The target is the late competence development protein ComFB from Clostridium, or possibly one domain of it.

Target sequence: MYNVINYMEIWVNEYMDVLLERSGGCKCDNCKRDIFTLSLNNLKPCYVATPIGNIMARLESTKQQFETDIIVEITKAINKINSNPNH

Starting nanobody (VHH), with residues numbered sequentially along each chain: EVQLLESGGGEVQPGGSLRLSCAASGFYLGDLSMSWYRQAPGKQREWVSTIKPLDITDYAESVKGRFTISRDNAKNTLYLQMSSLRAEDTAVYYCARRNYSGGASPGGYSLVWGQGTLVTVKP

A model of the two together, with the target as the first chain:
Amino acid sequence: MYNVINYMEIWVNEYMDVLLERSGGCKCDNCKRDIFTLSLNNLKPCYVATPIGNIMARLESTKQQFETDIIVEITKAINKINSNPNH
Amino acid sequence: EVQLLESGGGEVQPGGSLRLSCAASGFYLGDLSMSWYRQAPGKQREWVSTIKPLDITDYAESVKGRFTISRDNAKNTLYLQMSSLRAEDTAVYYCARRNYSGGASPGGYSLVWGQGTLVTVKP
């Protein structure tokens, strides 16, 4: 199969760490997995093949919109999972 | 290919300052966690500082107030401004990024390292 990476998985993982620290919510592996999964299912994927030169230019031009969407969906997921943790 | 290239190391007197640079290629560093580590001779590599998305920064207690991590996203470059340097800061300094090969998994990642740049603070 083709070697393709969904960059949204990388970004959600990175932003989730920051947003969980701010919220004081549960940081166990089960809650993180549930927040990660729920967030991804509510965001558009960003598939990238290597080399990523064109994607870098596209990401720079739309960064603000991606960041806002990521923050909103992760925040909603944290609130939902913290209200009903699976642990 | 993901590459990290540190520069800016050198010899400095106690109390002096240096700025380290880490040029990144093969990825965009602006939305990722980036870190500095250091390894003194005969010691294990230790964490120094991390910059996270939203420019949240964190520092090892031993360097807090003396070192500042930053980045210039237009140049895709990470920086470590070091001041009030001490003999115990002598080490090879590495920049590092999480290794995303095989996707993003919750939990621990291995790290992708640069080649390092030597900082020597003379006694």
């Amino acid at each position: 199969m083709y070697n393709v990476i969904n960059y949204m998985e990388i970004w959600v993982n990175e932003y989730m760490d920051v947003l969980l620290e701010r919220s004081g919510g549960c940081k166990c592996d089960n809650c993180k997995r549930d927040i990660f999964t729920l967030s991804l299912n509510n965001l558009k994927p960003c598939y990238v093949a290597t080399p990523i030169g064109n994607i870098m230019a596209r990401l720079e031009s739309t960064k603000q919109q991606f960041e806002t969407d990521i923050i909103v969906e992760i925040t909603k997921a944290i609130n939902k999972i913290n209200s009903n943790p699976n642990h | 290919e993901v590459q990290l290239l540190e520069s800016g190391g050198g010899e400095v007197q106690p109390g002096g300052s240096l700025r380290l640079s880490c040029a990144a290629s093969g990825f965009y560093l602006g939305d990722l966690s980036m870190s500095w580590y250091r390894q003194a001779p005969g010691k294990q590599r230790e964490w120094v500082s991390t910059i996270k998305p939203l420019d949240i920064t964190d520092y090892a207690e031993s360097v807090k107030g003396r070192f500042t991590i930053s980045r210039d996203n237009a140049k895709n470059t990470l920086y470590l401004q070091m001041s009030s340097l001490r003999a115990e800061d002598t080490a090879v300094y590495y920049c590092a990024r999480r290794n995303y090969s095989g996707g993003a998994s919750p939990g621990g990642y291995s790290l992708v390292w640069g080649q390092g740049t030597l900082v020597t603070v003379k006694p």

Every structure and outcome here comes from comparing computed models, and none is measured.

## Round 1

In what direction, if any, would the binder substitutions L32P and P106L move binding to the target?

Prediction: Sharply downward, so the starting design remains the reference. The binder's Leu32, in CDR1, brushes target Ile10, Trp11 and Glu14, while its Pro106, in CDR3, grazes target Asn13 and Phe36. The variant cannot be placed reliably on the target, and neither substitution can be blamed alone.

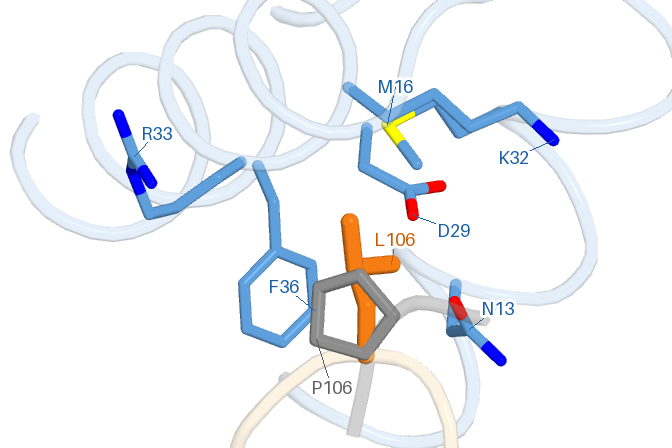
P106L near target Asn13 and Phe36, with the old side chain gray, the new one orange and target residues blue. Only one of the repeated predictions is pictured each time, with dashes for its possible hydrogen bonds; the description keeps to bonds found in a majority of the models.

## Round 2

True or false: L54W with A104K would boost the binder's affinity.

Prediction: False; affinity stays about level. In CDR2, Leu54 rests against target Tyr15. Tryptophan keeps that contact, reaches target Val18, Leu19 and Ile71, and hydrogen bonds to Glu67. In CDR3, lysine loosens the contact Ala104 makes with target Glu9. The effects may cancel or both be small, and neither substitution is kept.

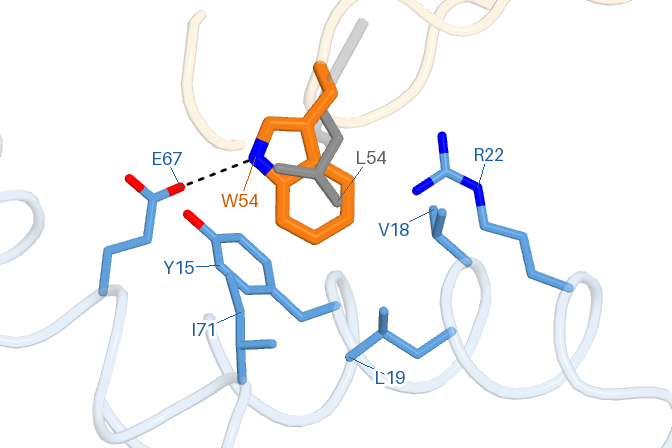
L54W among target Tyr15, Val18, Leu19, Glu67 and Ile71.

## Round 3

Are G30S and A104S likely to make the binder stickier?

Prediction: No, likely unchanged, and the reference stands. Ser30 in CDR1 comes just within reach of target Glu60 and Lys63, where glycine has no stable contact. The binder's Ser104 gives up alanine's packing against target Glu9, which suggests that this contact matters little.

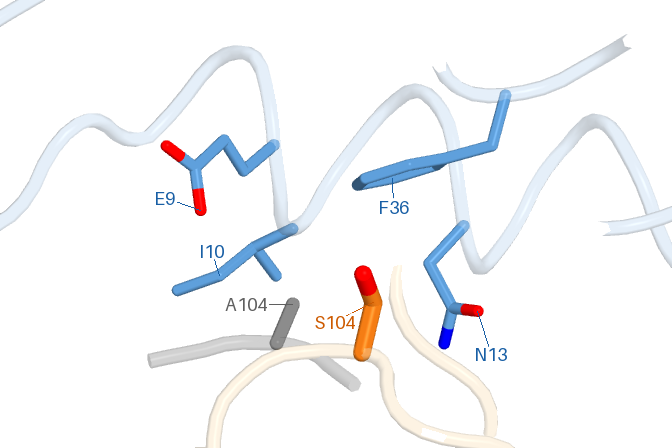
A104S with target Glu9, Ile10, Asn13 and Phe36.

## Round 4

What is the expected binding outcome of L54Y?

Prediction: Likely impaired relative to the reference. Leucine lies against target Tyr15, but with tyrosine no dependable binding arrangement emerges. Size alone is an unlikely cause, since the larger tryptophan is tolerated in round 2. The binder keeps Leu54.

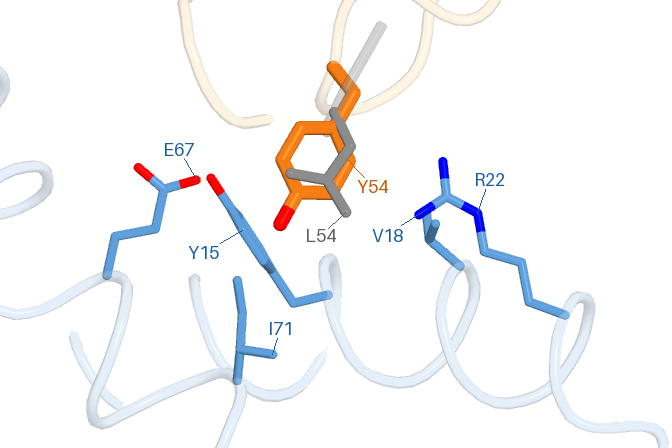
L54Y near target Tyr15, Val18 and Glu67.

## Round 5

I'm worried L32A might wreck binding. Should I be?

Prediction: Yes, binding is expected to worsen greatly, so leucine stays. It only skims target Ile10, Trp11 and Glu14, yet trimming it to a methyl group leaves the binder's placement uncertain. A longer side chain may be needed to fill this space or support CDR1.

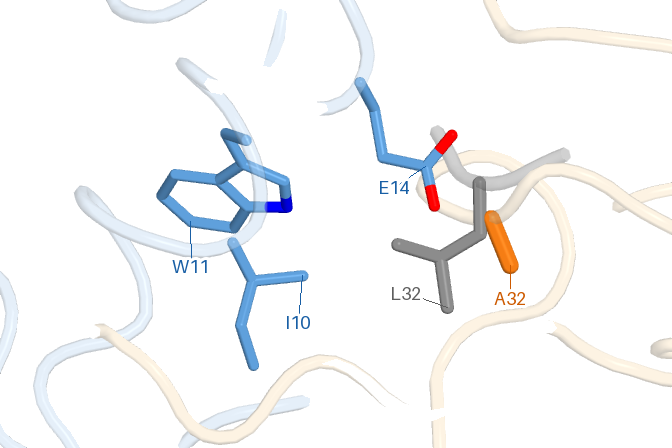
L32A, laid onto the earlier design's pose, beside target Ile10, Trp11 and Glu14.

## Round 6

Which way, if any, would S101L and A104S move binding?

Prediction: Neither way; it stays roughly put. Leu101 in CDR3 finds a nonpolar partner in target Ile5, where serine has none. Meanwhile, binder position 104 loses target Glu9, and the binder's Asp31 stops packing against target Lys63. The trade brings no clear gain and is not carried forward.

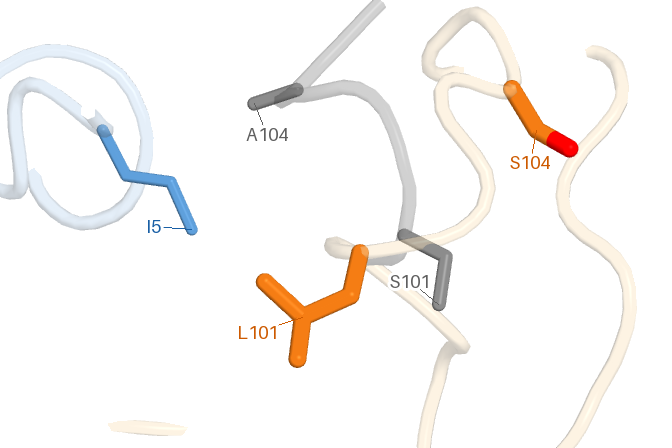
A104S and S101L with target Ile5, the old binder laid onto the new pose.

## Round 7

True or false: Y109F would raise affinity for the target.

Prediction: False; affinity holds about steady. Removing the hydroxyl from this CDR3 ring ends its contact with target Asn13. Elsewhere, the binder's Tyr100 settles against target Glu14 and its Pro106 against target Lys32, perhaps compensating. The reference is unchanged.

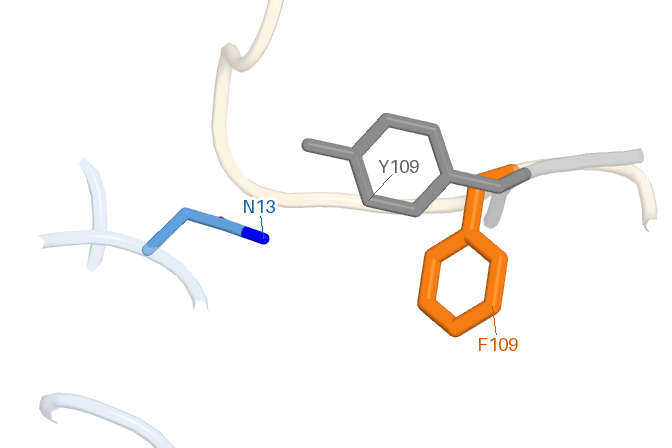
Y109F beside target Asn13.

## Round 8

Is P53F likely to make the binder stickier toward the target?

Prediction: No, likely much the same. Pro53 in CDR2 sits against target Glu14, Tyr15 and Val18. Phenylalanine keeps the last two and exchanges Glu14 for Leu19 and Ile71. Reaching further across this hydrophobic patch seems to earn nothing overall, and the substitution is set aside.

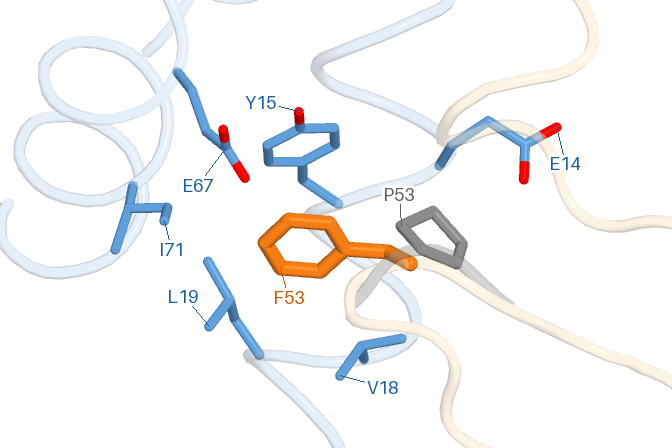
P53F among target Glu14, Tyr15, Val18, Leu19 and Ile71.

## Round 9

How is L32V expected to compare with the reference?

Prediction: Binding is likely impaired, and valine is not kept. Leucine's light contacts with target Ile10, Trp11 and Glu14 give way to a complex too uncertain to read. Valine is also nonpolar but is shorter and branches closer to the backbone, so reach or shape may matter more than greasiness.

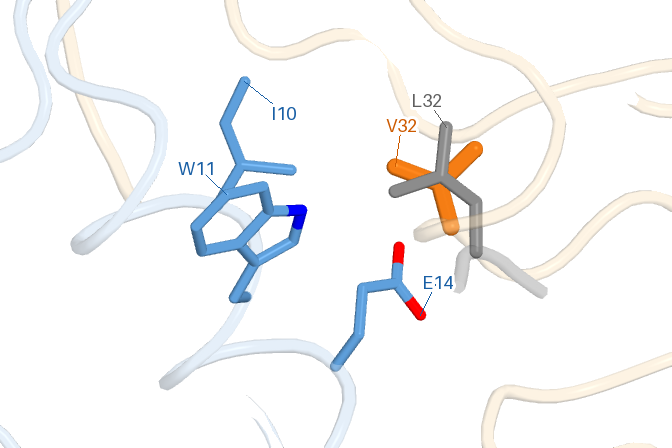
L32V near target Ile10, Trp11 and Glu14.

## Round 10

Should I worry that F27Q with L32N might spoil binding?

Prediction: Yes, binding should be much weaker, and both are dropped. In CDR1, Phe27 lightly touches target Tyr7, Ile52 and Met56, as Leu32 does target Ile10, Trp11 and Glu14. Replacing two hydrophobic side chains with amides may unsettle the loop, but there is no trustworthy model of the complex to confirm it.

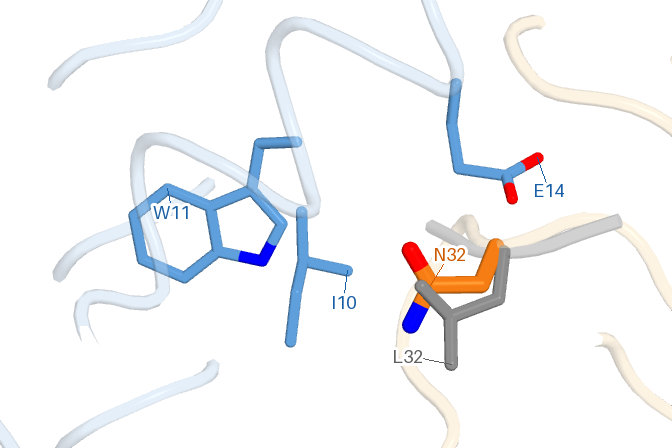
L32N with target Ile10, Trp11 and Glu14.

## Round 11

In what direction, if any, would L32K move binding?

Prediction: Steeply downward, leaving the reference as it is. Leucine lies at the edge of target Glu14, so a long, positive side chain might seem suitable. Yet the lysine variant finds no convincing fit, which suggests that length and positive charge are not sufficient here.

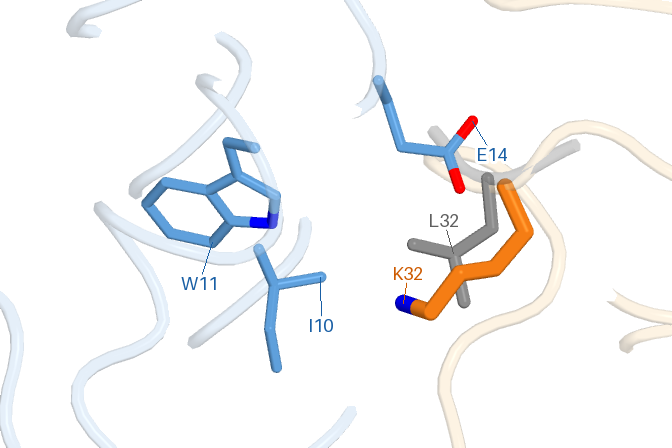
L32K beside target Ile10, Trp11 and Glu14.

## Round 12

True or false: Y28R would boost affinity.

Prediction: False; affinity stays about level. Tyr28 in CDR1 leans on target Met56 and Glu60 and hydrogen bonds to the latter. Arginine replaces these contacts with a salt bridge to Glu60, while binder Tyr100 and Pro106 gain packing against target Glu14 and Lys32, respectively. Either way of engaging the carboxylate appears workable, and tyrosine stays.

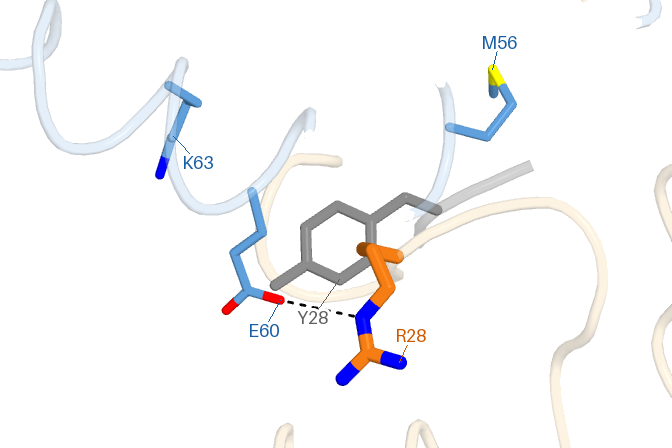
Y28R with target Met56, Glu60 and Lys63.

## Round 13

Is R98H likely to make the binder stickier?

Prediction: No, likely less sticky, so arginine is retained. Arg98 in CDR3 forms salt bridges with target Glu14 and Asp17. Histidine is shorter and mostly uncharged at neutral pH, so it probably cannot serve this acidic pair, though the variant's position is too doubtful to show its contacts.

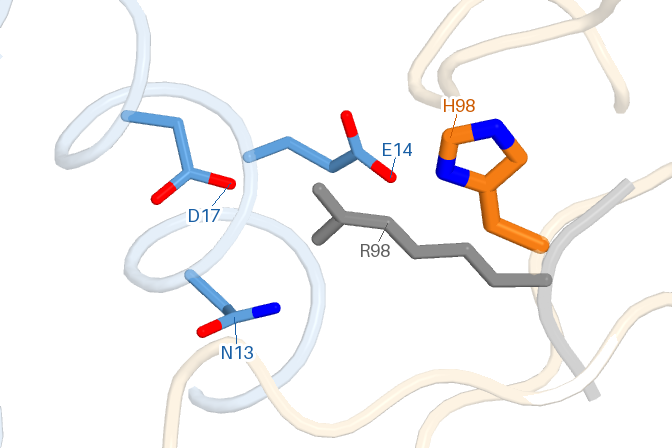
R98H near target Asn13, Glu14 and Asp17.

## Round 14

What binding outcome is expected from D31Q with L54Y?

Prediction: Likely severely impaired relative to the reference, which stands. Asp31 in CDR1 hydrogen bonds to target Tyr15 and forms a salt bridge with Lys63, and the binder's Leu54 also meets that tyrosine. The variant has no reliable docked arrangement. L54Y is harmful alone, and the larger drop here hints that glutamine adds to the cost.

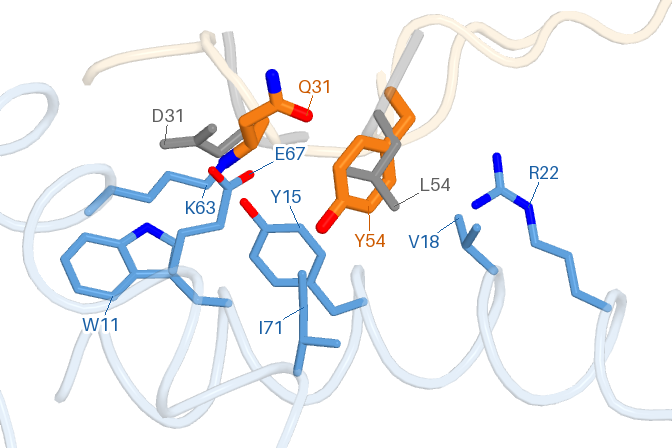
D31Q and L54Y among target Trp11, Tyr15, Lys63 and Glu67.

## Round 15

I'm concerned L32D might ruin binding. Should I be?

Prediction: Yes, binding is expected to fall a long way, and aspartate is rejected. It puts a short, negative side chain where leucine borders target Ile10, Trp11 and Glu14. Repulsion from that glutamate could compound the loss of bulk, but the modelled complex is too unsure to tell.

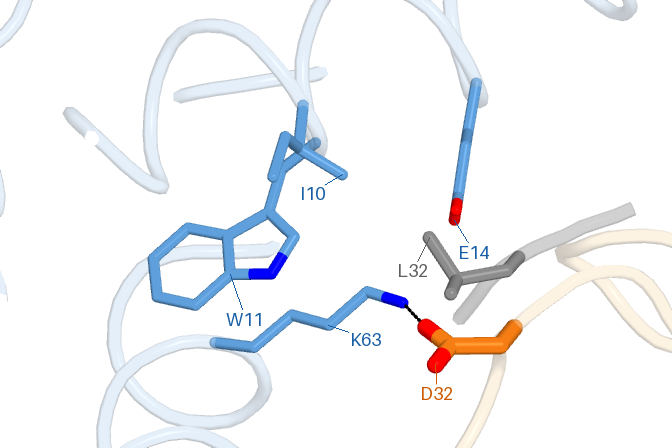
L32D with target Ile10, Trp11, Glu14 and Lys63.

## Round 16

Which way, if any, would G108N move binding?

Prediction: Upward, and this variant becomes the reference. Neither glycine nor asparagine at this CDR3 position makes lasting contact with the target. However, binder Tyr100 gains packing against target Glu14, and binder Pro106 against target Met16. The benefit is probably indirect, perhaps because replacing a flexible glycine steadies the loop.

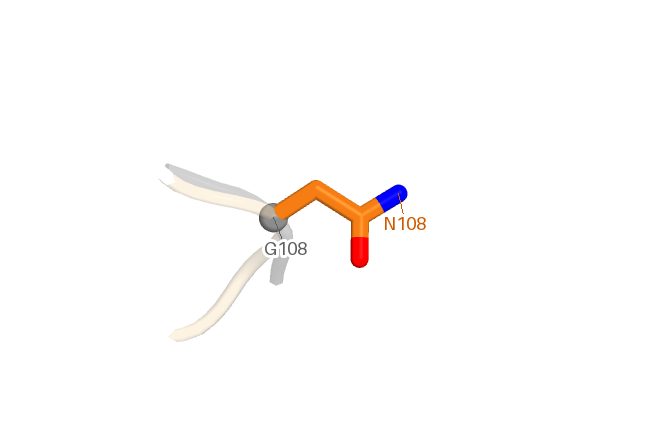
G108N, with no target residue close enough to be drawn.

## Round 17

True or false: L32R with P53V would increase affinity.

Prediction: True, affinity goes up, and both join G108N in the reference. The binder's Leu32, which by now packs against target Glu14, gives way to an arginine that forms a salt bridge with it and lies against target Ile10. Binder Val53 keeps proline's contacts with target Glu14, Tyr15 and Val18.

Nearby, binder Lys52 gains a salt bridge to target Asp17, and binder Ile56 meets target Val18. The binder's Asp31 gains a hydrogen bond to target Trp11, loses its salt bridge to Lys63 and escapes the like charge of Glu67, while binder Tyr100 leaves target Ile10. Arginine's long stem and broad charged tip may fit where lysine does not, but the two substitutions arrive together on a changed background, so neither gets sole credit.

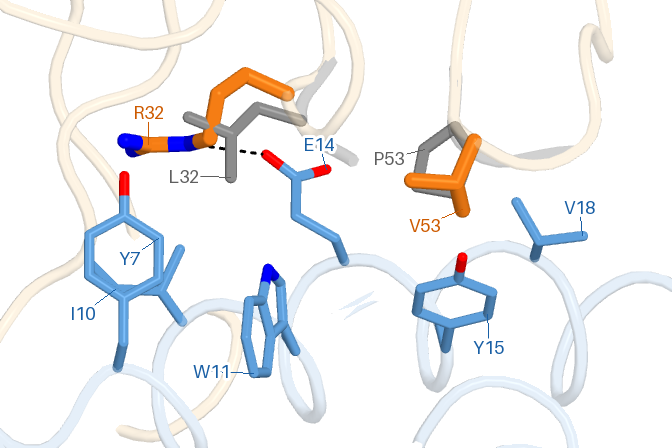
P53V and L32R among target Ile10, Glu14, Tyr15 and Val18.

## Round 18

Is L54H likely to make the binder stickier?

Prediction: No, likely far less sticky, so leucine remains. Histidine still lies against target Tyr15 and adds a hydrogen bond to Glu67, while binder Val53 loses its hold on that tyrosine. A polar ring may be costly here, but these modest contact changes do not explain so large a drop.

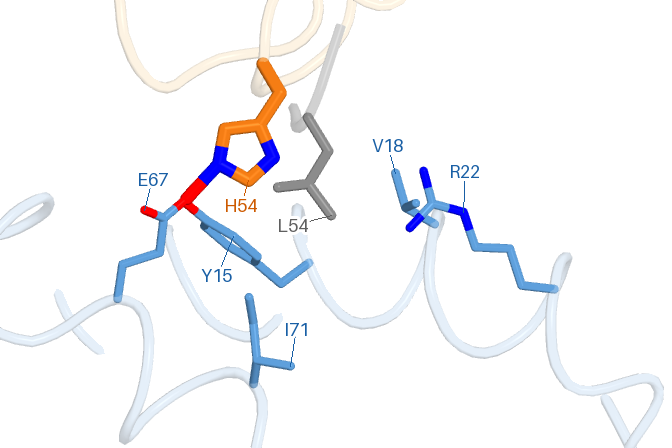
L54H near target Tyr15, Val18 and Glu67.

## Round 19

What is the expected binding outcome of D31M?

Prediction: Likely improved relative to the reference, and the substitution is kept. The binder's Asp31 touches target Trp11 and Lys63 and hydrogen bonds to the former. Methionine gives up that bond but nestles among target Trp11, Tyr15, Lys63 and Phe66, a largely aromatic site that plausibly suits a flexible, nonpolar side chain. Binder Leu54 also gains contact with target Glu67, framework Asn73 meets target Glu60, and binder Arg98 recovers its salt bridge to target Glu14.

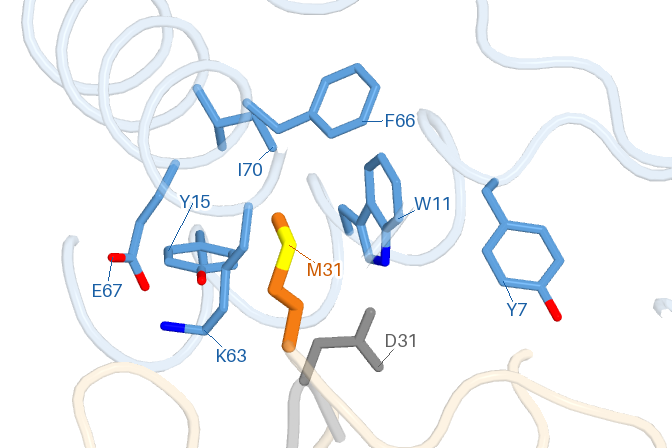
D31M among target Trp11, Tyr15, Lys63 and Phe66.

## What does this target want from a binder?

The best design overall carries D31M, L32R, P53V and G108N, and is predicted to bind far better than the start, with a confidently modelled interface.

Final sequence: EVQLLESGGGEVQPGGSLRLSCAASGFYLGMRSMSWYRQAPGKQREWVSTIKVLDITDYAESVKGRFTISRDNAKNTLYLQMSSLRAEDTAVYYCARRNYSGGASPGNYSLVWGQGTLVTVKP

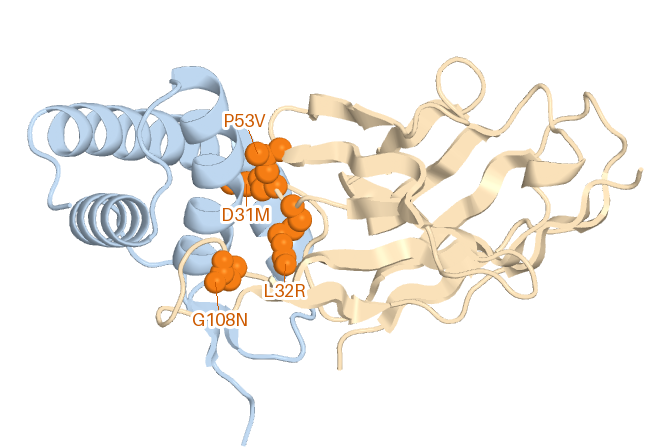
The whole final complex, with the target pale blue, the binder pale orange and side chains that differ from the start as orange spheres.

The predictions favor positive charges and hydrogen bond donors around Glu14 and Asp17 on the target's largely helical surface. Binder Arg32, Lys52 and Arg98 supply salt bridges, while binder Ser33 and Tyr100 hydrogen bond to the glutamate.

Alongside these, they favor medium-sized nonpolar side chains: methionine at binder position 31 against target Trp11, Tyr15 and Phe66, and binder Val53, Leu54 and Ile56 over the patch formed by target Tyr15 and Val18. Target Glu60 accepts either tyrosine or arginine at binder position 28, and asparagine is preferred to glycine at binder position 108 despite having no steady partner.

The models argue against shortening binder residue 32 or making it lysine, against histidine at 98, and against tyrosine or histidine at 54. Variants with phenylalanine at 53, tryptophan at 54 or leucine at 101 reach new target residues without a predicted gain, so extra contact alone is a poor reason to keep a substitution.